A surface that mixes greasy and charged side chains poses a chemical problem: a binder must cover the nonpolar patches while replacing the hydrogen bonds that buried polar groups once made with water. Here a nanobody faces that problem on a PTS EIIA type-4 domain-containing protein from Lactobacillales. All structures and binding effects described here are computed predictions rather than measurements.

Target sequence: MNKYLIATHGELAKGIKSTIELFAGQEQPISYISAYTDGTKDLDEELNGFFDGLNDEDSAVIFTDLYGGSVNQKVSVMAAGRKNIFIITGFNLPVILETVLGQAKITQDFIESVIKKGKDNLKQVQLQSDIDENEQDFFE

Starting nanobody: QVQLVESGGGLVQPRGSLRLSCAASGFTGFPISTSWYRQAPGKEREMVSTILMLLGNTNYSDSVKGRFTISRDNAKNTVYLHMNSLKPEDTAVYYCNAVVMRKFPWGQGTQVTVSS

Backbone model:
């Protein structure tokens, strides 16, 4: 079974949850951790909760916001030595949406592909300078 | 509202090829994914292929891998299923389905018949 975690400094994970629910509804099997927010939850306890729920037959993708940040470091330590756990850090929204909504088997090849395509999707929008000033439709 | 219209079905000989089209029209949002399903008489509807519309990743059922290819043309708002090396067991009504802003519209289906 595929398992997903989005773990971030601050409320970013909560905001991403809102966006995922907008596109795909509220019944998505995704765990969210917004670390260092109101101070009532221990990050280690929340992470242990996710990892303790993983079976040997599960594949997991864990998204962290900042490479080398404390969330990424804790996730990396807890995932060490486990098979079928993939960590994607420094994500963008298309990478998350395609991974969690795609229903693909989670493999190393899939992870490499989604990252490569996600990098290509991070780009400067080119603004057309042309004669027709009444039309600006290059993005939503 | 997004509406999906399938086309391109027909009668074809074994080992033949066929291209199905799923044209999307209608209001706002954009698809996160578009999938082809098929249903043969007396059988349950089964997934054939999916394309993820944000980054273009694709997925195939084992029964069609290597023979079918899903693709898209964003300018025409159309997703294609290219079917090669067709077999009598590919005979079915083919449906497209999309995930769009909490909605899961289906097309009406197009018949594919592979003669024996």
């Amino acid at each position: 079974m595929n398992k997903y975690l989005i773990a971030t400094h601050g409320e970013l994970a909560k905001g991403i949850k809102s966006t995922i629910e907008l596109f795909a509804g509220q019944e998505q099997p995704i765990s969210y951790i917004s670390a260092y927010t109101d101070g009532t939850k221990d990050l280690d306890e929340e992470l242990n909760g996710f990892f303790d729920g993983l079976n040997d037959e599960d594949s997991a993708v864990i998204f962290t916001d900042l490479y080398g940040g404390s969330v990424n470091q804790k996730v990396s330590v807890m995932a060490a030595g486990r098979k079928n756990i993939f960590i994607i850090t420094g994500f963008n929204l298309p990478v998350i949406l395609e991974t969690v909504l795609g229903q693909a088997k989670i493999t190393q090849d899939f992870i490499e592909s989604v990252i490569k395509k996600g990098k290509d999707n991070l780009k400067q929008v080119q603004l057309q300078s042309d004669i027709d000033e009444n039309e600006q439709d290059f993005f939503e | 509202q997004v509406q999906l219209v399938e086309s391109g079905g027909g009668l074809v000989q074994p080992r033949g090829s066929l291209r199905l089209s799923c044209a999307a029209s209608g209001f706002t949002g954009f698809p996160i994914s578009t999938s082809w399903y098929r249903q043969a008489p007396g059988k349950e509807r089964e997934m054939v292929s999916t394309i993820l519309m944000l980054l273009g990743n694709t997925n195939y059922s084992d029964s069609v891998k290597g023979r079918f290819t899903i693709s898209r043309d964003n300018a025409k708002n159309t997703v294609y299923l290219h079917m090669n090396s067709l077999k009598p067991e590919d005979t079915a009504v083919y449906y497209c389905n999309a995930v769009v802003m909490r909605k899961f519209p289906w097309g009406q289906g197009t018949q594919v018949t592979v003669s024996s």

Numbering runs sequentially along each chain, without an antibody numbering scheme. Mutations always belong to the binder. The starting design, which cannot be placed reliably on the target, is the first lead.

## Variant 1

Q: What does I32V+N57R, in CDR1 and CDR2, do?

A: Computed binding goes down. One side chain shrinks and the other gains length and positive charge, but neither design docks convincingly, so contacts cannot explain the drop.

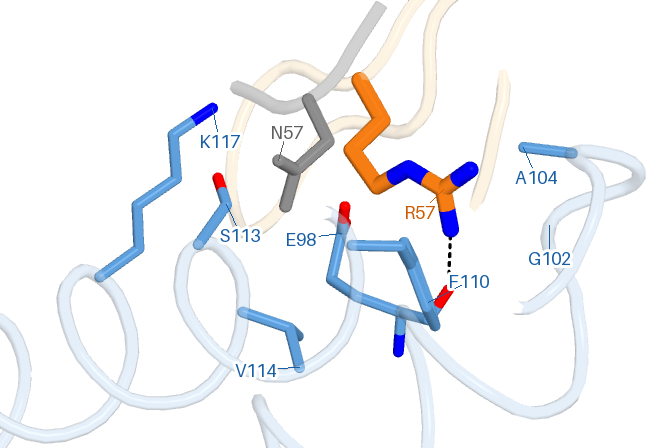
N57R near target Glu98, Val114 and Lys117, with the old side chain gray, the new one orange and target residues blue. Only one of the repeated predictions is pictured each time, with dashes for its possible hydrogen bonds; the discussion ignores those that don't recur across predictions.

## Variant 2

Q: How does L54G+L55I+G56F in CDR2 fare?

A: It is predicted to bind worse. The mutations rearrange bulk and flexibility along the loop, but the pose remains uncertain and their effects cannot be separated.

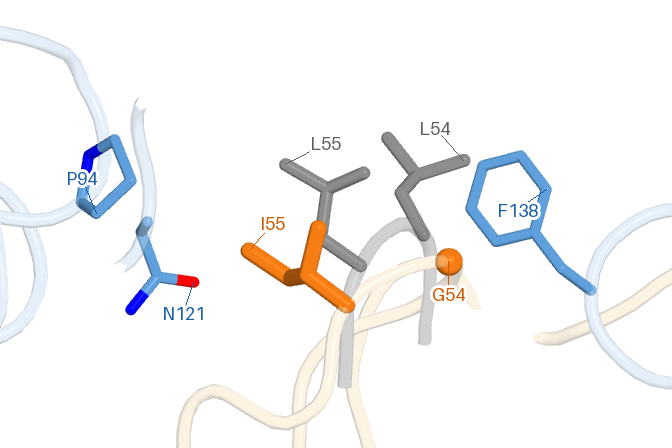
L54G and L55I near target Pro94, Asn121 and Phe138, with the old binder laid onto the new pose.

## Variant 3

Q: What follows from L52I+L55I+N59S, also in CDR2?

A: Predicted affinity is lower. Even these conservative swaps alter shape, since isoleucine branches closer to the backbone than leucine. No dependable pose shows which one matters.

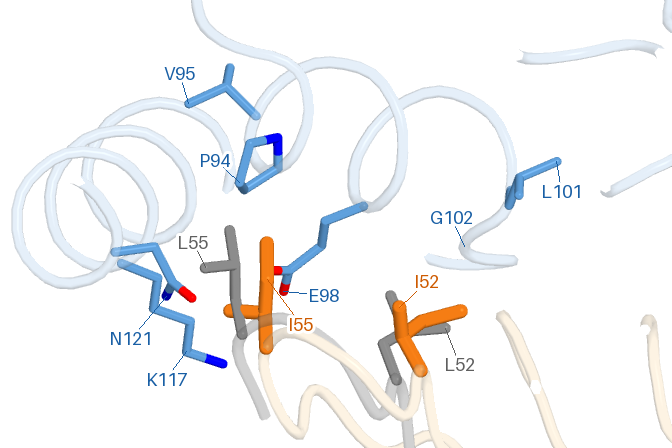
L52I and L55I near target Pro94, Glu98 and Leu101.

## Variant 4

Q: What happens with L55Q alone?

A: Computed binding falls. An amide replaces a hydrocarbon tip, which hints that position 55 prefers nonpolar chemistry, though the docking is unresolved.

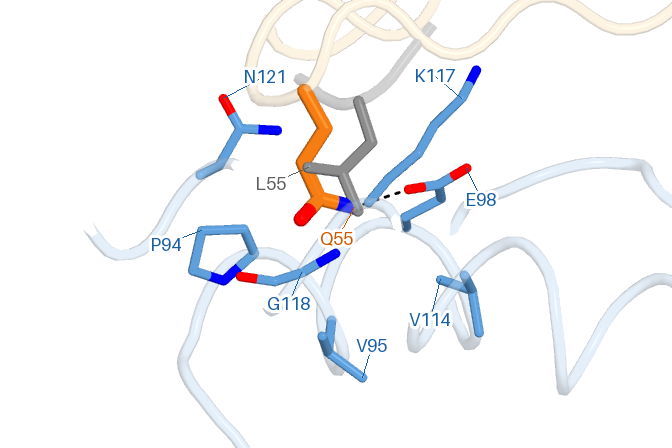
L55Q near target Pro94, Val95 and Val114.

## Variant 5

Q: How does L55M compare with the current lead?

A: Predicted affinity is about the same, and the starting design stays. Methionine keeps the greasy character that glutamine gives up, which may explain the difference, but there is still no trustworthy pose.

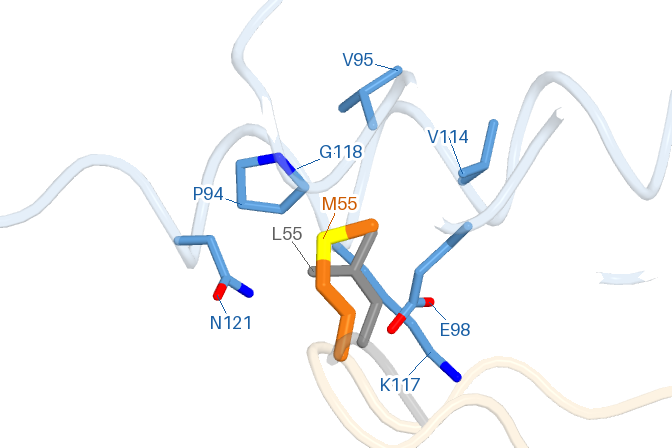
L55M near target Pro94, Val95 and Val114.

## Variant 6

Q: What is the effect of L52G in CDR2?

A: Computed binding goes up, and this becomes the current lead. A credible pose appears, although Gly52 itself only grazes target Glu98. Removing the side chain may relieve crowding or let the loop bend so that its neighbors can reach the target.

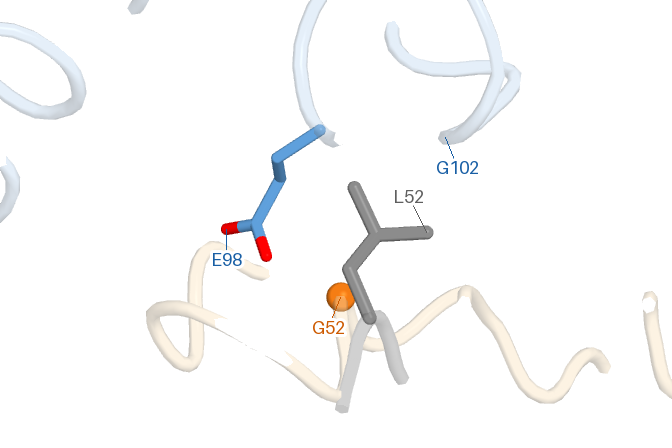
L52G near target Glu98 and Gly102.

## Variant 7

Q: How does F30Q+I32P+S33H in CDR1 perform?

A: It is predicted to bind far worse, and the pose becomes unreliable. In the current lead, binder Ile32 rests against target Phe23 and Leu101, while Phe30 brushes Phe23 and Ser33 brushes Leu101 and Gly102. Proline may distort the loop at this greasy patch, but any of the mutations could contribute.

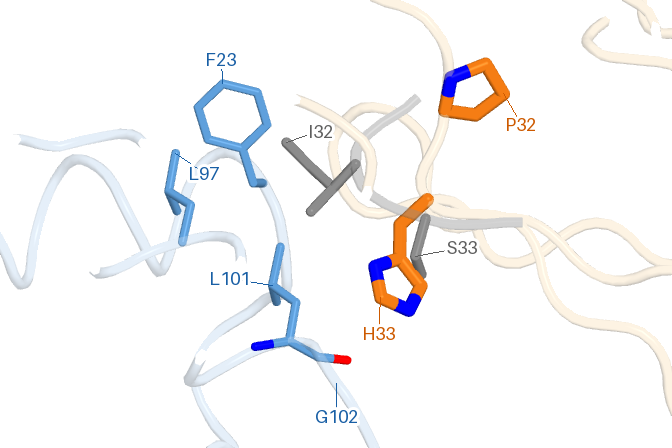
I32P and S33H near target Phe23, Leu97 and Leu101.

## Variant 8

Q: What does I32V do by itself?

A: Computed binding holds steady, so Ile32 stays. Valine meets the same target residues, Phe23 and Leu101, suggesting that a slightly smaller branched hydrocarbon is enough.

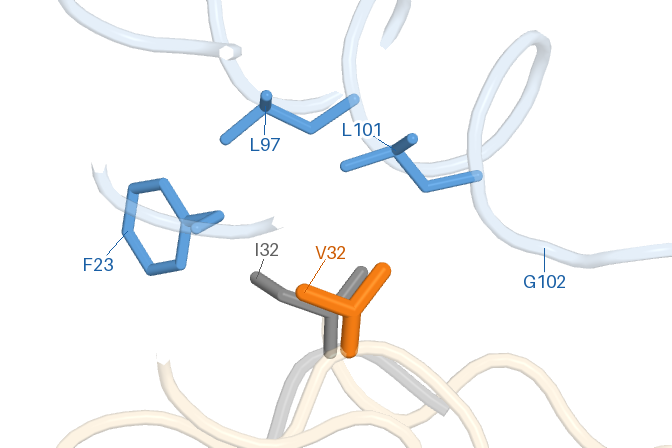
I32V near target Phe23 and Leu101.

## Variant 9

Q: What comes of L55A+N57K in CDR2?

A: Predicted affinity is far lower, with no reliable docking left. In the current lead, binder Leu55 nestles among target Pro94, Val95, Glu98, Lys117, Gly118 and Asn121, and its backbone hydrogen-bonds to Glu98. Binder Asn57 hydrogen-bonds to target Glu98 and Ser113 and lies against Phe110 and Val114. Alanine probably leaves a hollow, and lysine brings positive charge near target Lys117, but neither is tested alone.

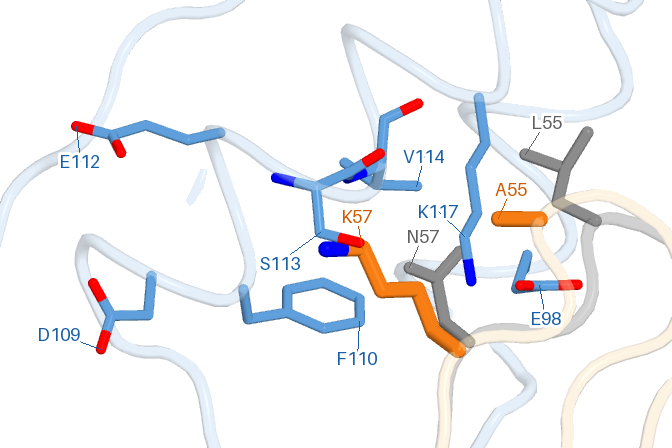
L55A and N57K near target Glu98, Val114 and Lys117, with the variant laid onto the earlier design's pose.

## Variant 10

Q: How does R102G in CDR3 affect the prediction?

A: Computed binding is essentially unchanged, and arginine is kept. Binder Arg102 packs against target Leu22, hydrogen-bonds to the Glu21 backbone, and pairs backbone to backbone with Leu22 and Phe23. Glycine retains only the Phe23 bond, but binder Met101 adds its own backbone bond to Phe23, which may compensate.

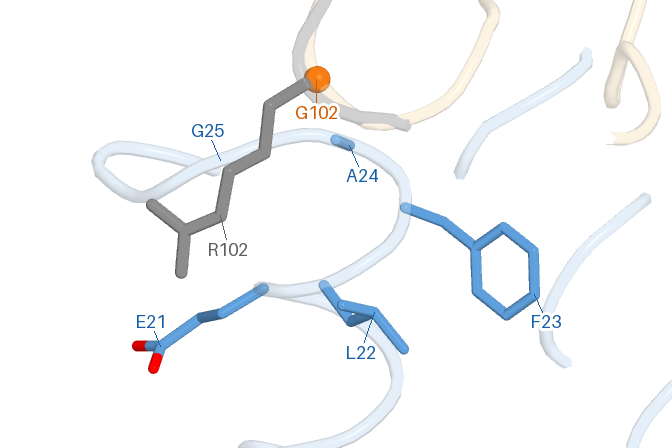
R102G near target Glu21, Leu22 and Phe23.

## Variant 11

Q: What about S35F+L55S+R102I, spanning all three loops?

A: The variant is predicted to bind much worse and has no convincing pose. Phenylalanine cannot make binder Ser35's hydrogen bond to target Gln103, serine is small and polar for Leu55's pocket, and isoleucine lacks Arg102's polar reach. Since position 102 tolerates glycine, the other mutations are likelier causes, though this is unproven.

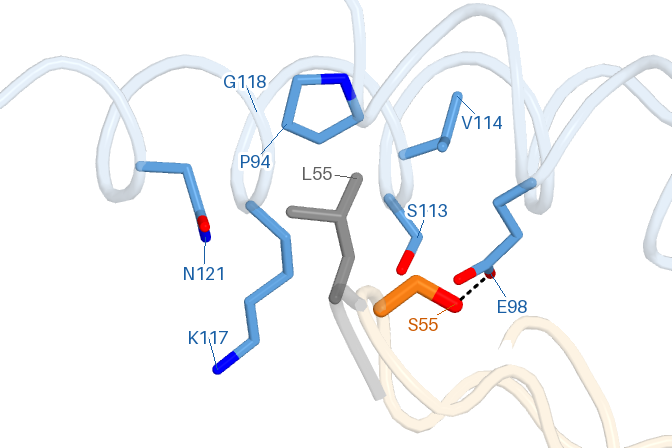
L55S near target Pro94, Glu98 and Lys117.

## Variant 12

Q: What does S33I in CDR1 do?

A: Predicted affinity is higher, making this the current lead. Where serine barely reaches target Leu101 and Gly102, isoleucine packs against both, plausibly covering exposed nonpolar surface.

The interface also shifts. Binder Thr50 gains a hydrogen bond to the target Gly102 backbone, Met53 gains a backbone bond to Glu98, and Leu54 settles against Glu98. Binder Ile32 loses its packing on target Leu101, as does Asn57 on Glu98.

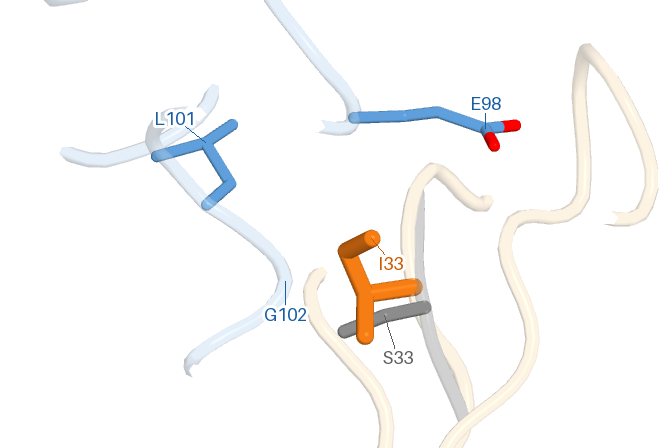
S33I near target Glu98, Leu101 and Gly102.

## Variant 13

Q: How does N57L in CDR2 fare?

A: It is predicted to bind better and is carried forward. Binder Asn57 at this stage hydrogen-bonds to target Ser113 and touches Val114. Leucine gives up that bond but packs against Phe110, Ser113, Val114 and Lys117, while its backbone bonds to Glu98. This broader coverage apparently outweighs losses elsewhere: binder Ile33's packing on target Gly102, and Gly56's backbone bond to Lys117.

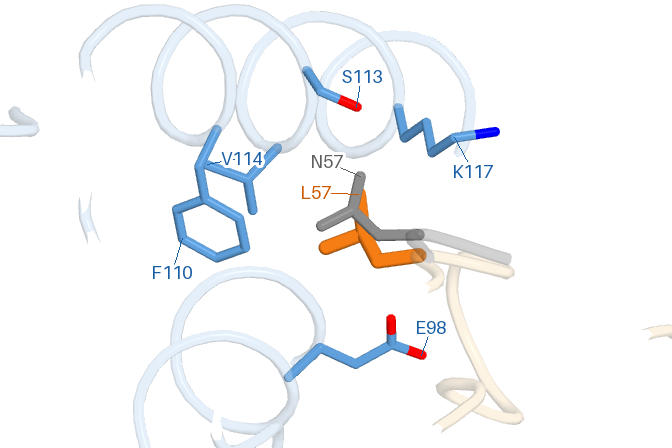
N57L near target Phe110, Ser113, Val114 and Lys117.

## Variant 14

Q: What results from L57T+V99I+F104N, in CDR2 and CDR3?

A: Computed binding rises, and all three mutations enter the current lead. Binder Thr57 loses leucine's packing on target Phe110 and Ser113, but keeps Val114, Lys117 and the backbone bond to Glu98, and adds a side-chain bond to Glu98. Threonine's hydroxyl and methyl plausibly suit this mixed surface. Binder Ile99 touches target Ala24 as valine does, while Asn104 gives up phenylalanine's contact there. No single mutation can be credited.

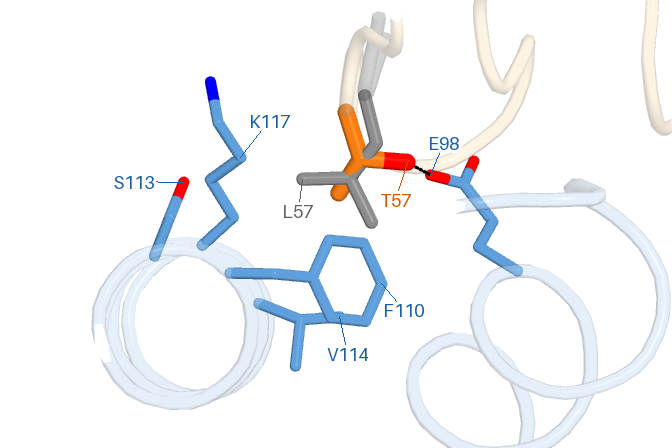
L57T near target Glu98, Val114 and Lys117.

## Variant 15

Q: What is the effect of F30Y in CDR1?

A: Predicted affinity barely moves, so Phe30 remains. It only skims target Phe23, and tyrosine makes no lasting contact, suggesting a peripheral position.

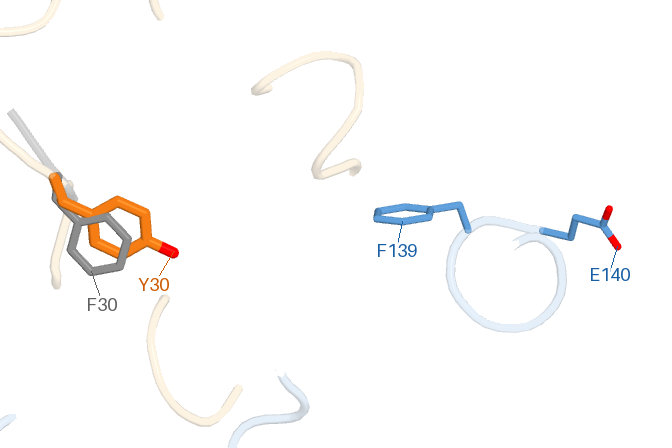
F30Y with target Phe139 and Glu140.

## Variant 16

Q: How does F30I+I33Y+K103E, in CDR1 and CDR3, compare?

A: Computed binding goes down. Binder Tyr33 keeps isoleucine's current packing on target Glu98, Leu101 and Gly102 and adds a hydrogen bond to the Glu98 backbone. However, binder Thr50 loses its bond to target Gly102, Ile99 leaves Ala24, and positions 30 and 103 lose their light touches on Phe23. The larger ring may displace its neighbors, though the charge reversal or F30I could also be responsible.

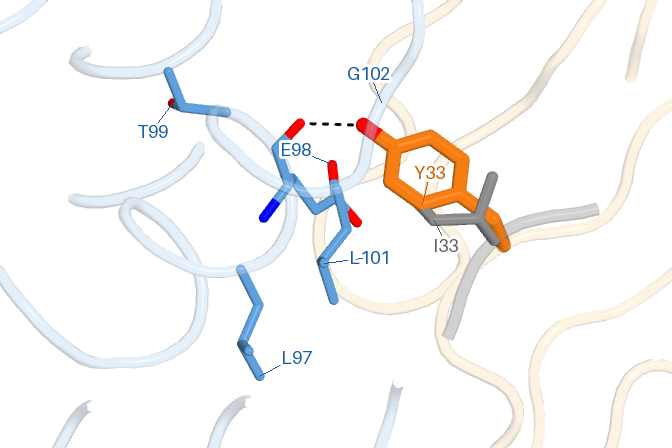
I33Y near target Glu98, Leu101 and Gly102.

## Variant 17

Q: What does V100L+M101P in CDR3 do?

A: Predicted affinity is higher, and both mutations are kept. Binder Pro101 packs on target Leu22 and Phe23 as methionine does, and Leu100 lightly touches both, where valine reaches only Phe23. Binder Ile99 moves from target Ala24 to Phe23, Leu54 gains a backbone bond to Asn121, and Arg102 loses its backbone bond to Phe23. Proline may stiffen the loop in a useful shape, but its effect is not isolated.

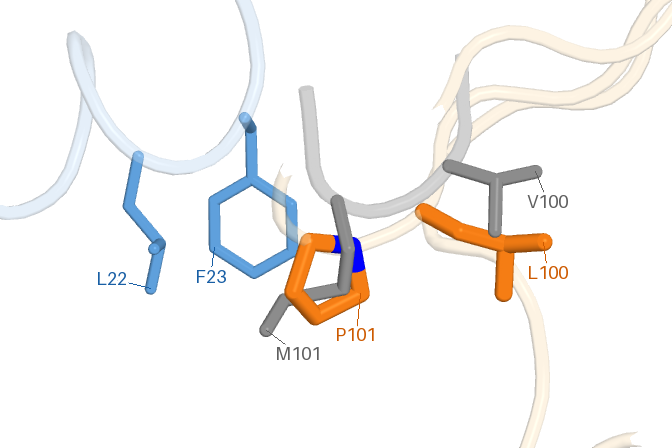
V100L and M101P near target Leu22 and Phe23.

## What the predictions favor

Variant 17 is the best design overall. It carries S33I+L52G+N57T+V99I+V100L+M101P+F104N, has a confidently modelled interface, and is predicted to bind far better than the start.

Final nanobody: QVQLVESGGGLVQPRGSLRLSCAASGFTGFPIITSWYRQAPGKEREMVSTIGMLLGTTNYSDSVKGRFTISRDNAKNTVYLHMNSLKPEDTAVYYCNAILPRKNPWGQGTQVTVSS

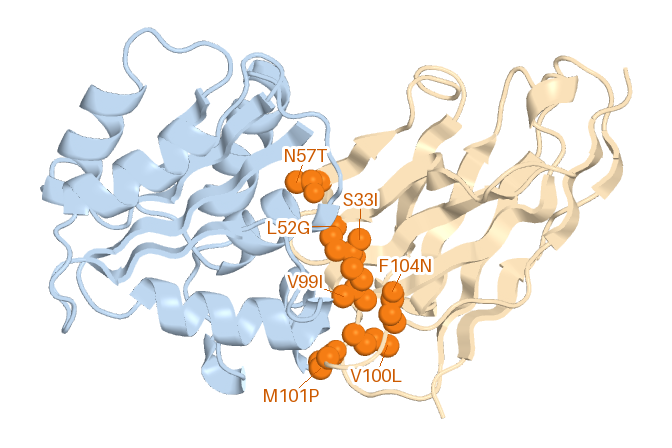
The final complex, with the target pale blue, the binder pale orange and side chains that differ from the start as orange spheres.

The predictions favor a CDR2 gathered around target Glu98, offering backbone hydrogen bonds from binder positions 53, 54, 55 and 57. Glycine at 52 appears to permit this arrangement. Position 55 suits a sizeable nonpolar side chain such as leucine, lodged by target Pro94 and Val95. Position 57 accepts leucine or threonine against target Val114, with threonine also bonding to Glu98.

Branched hydrocarbons at binder positions 32 and 33 cover target Phe23, Leu97 and Leu101, while binder Ile99 and Pro101 supply nonpolar cover around target Leu22 and Phe23. Binder Tyr37, Thr50 and Asn59 add hydrogen bonds to target Gly102 and Gln103, though none is tested alone. Binder positions 30 and 102 tolerate the single swaps tried.

The predictions disfavor glutamine at binder position 55. With less certainty, because the evidence comes from combined mutations, they also argue against small residues at 55, positive charge at 57, proline at 32 and bulky rings at 33 or 35.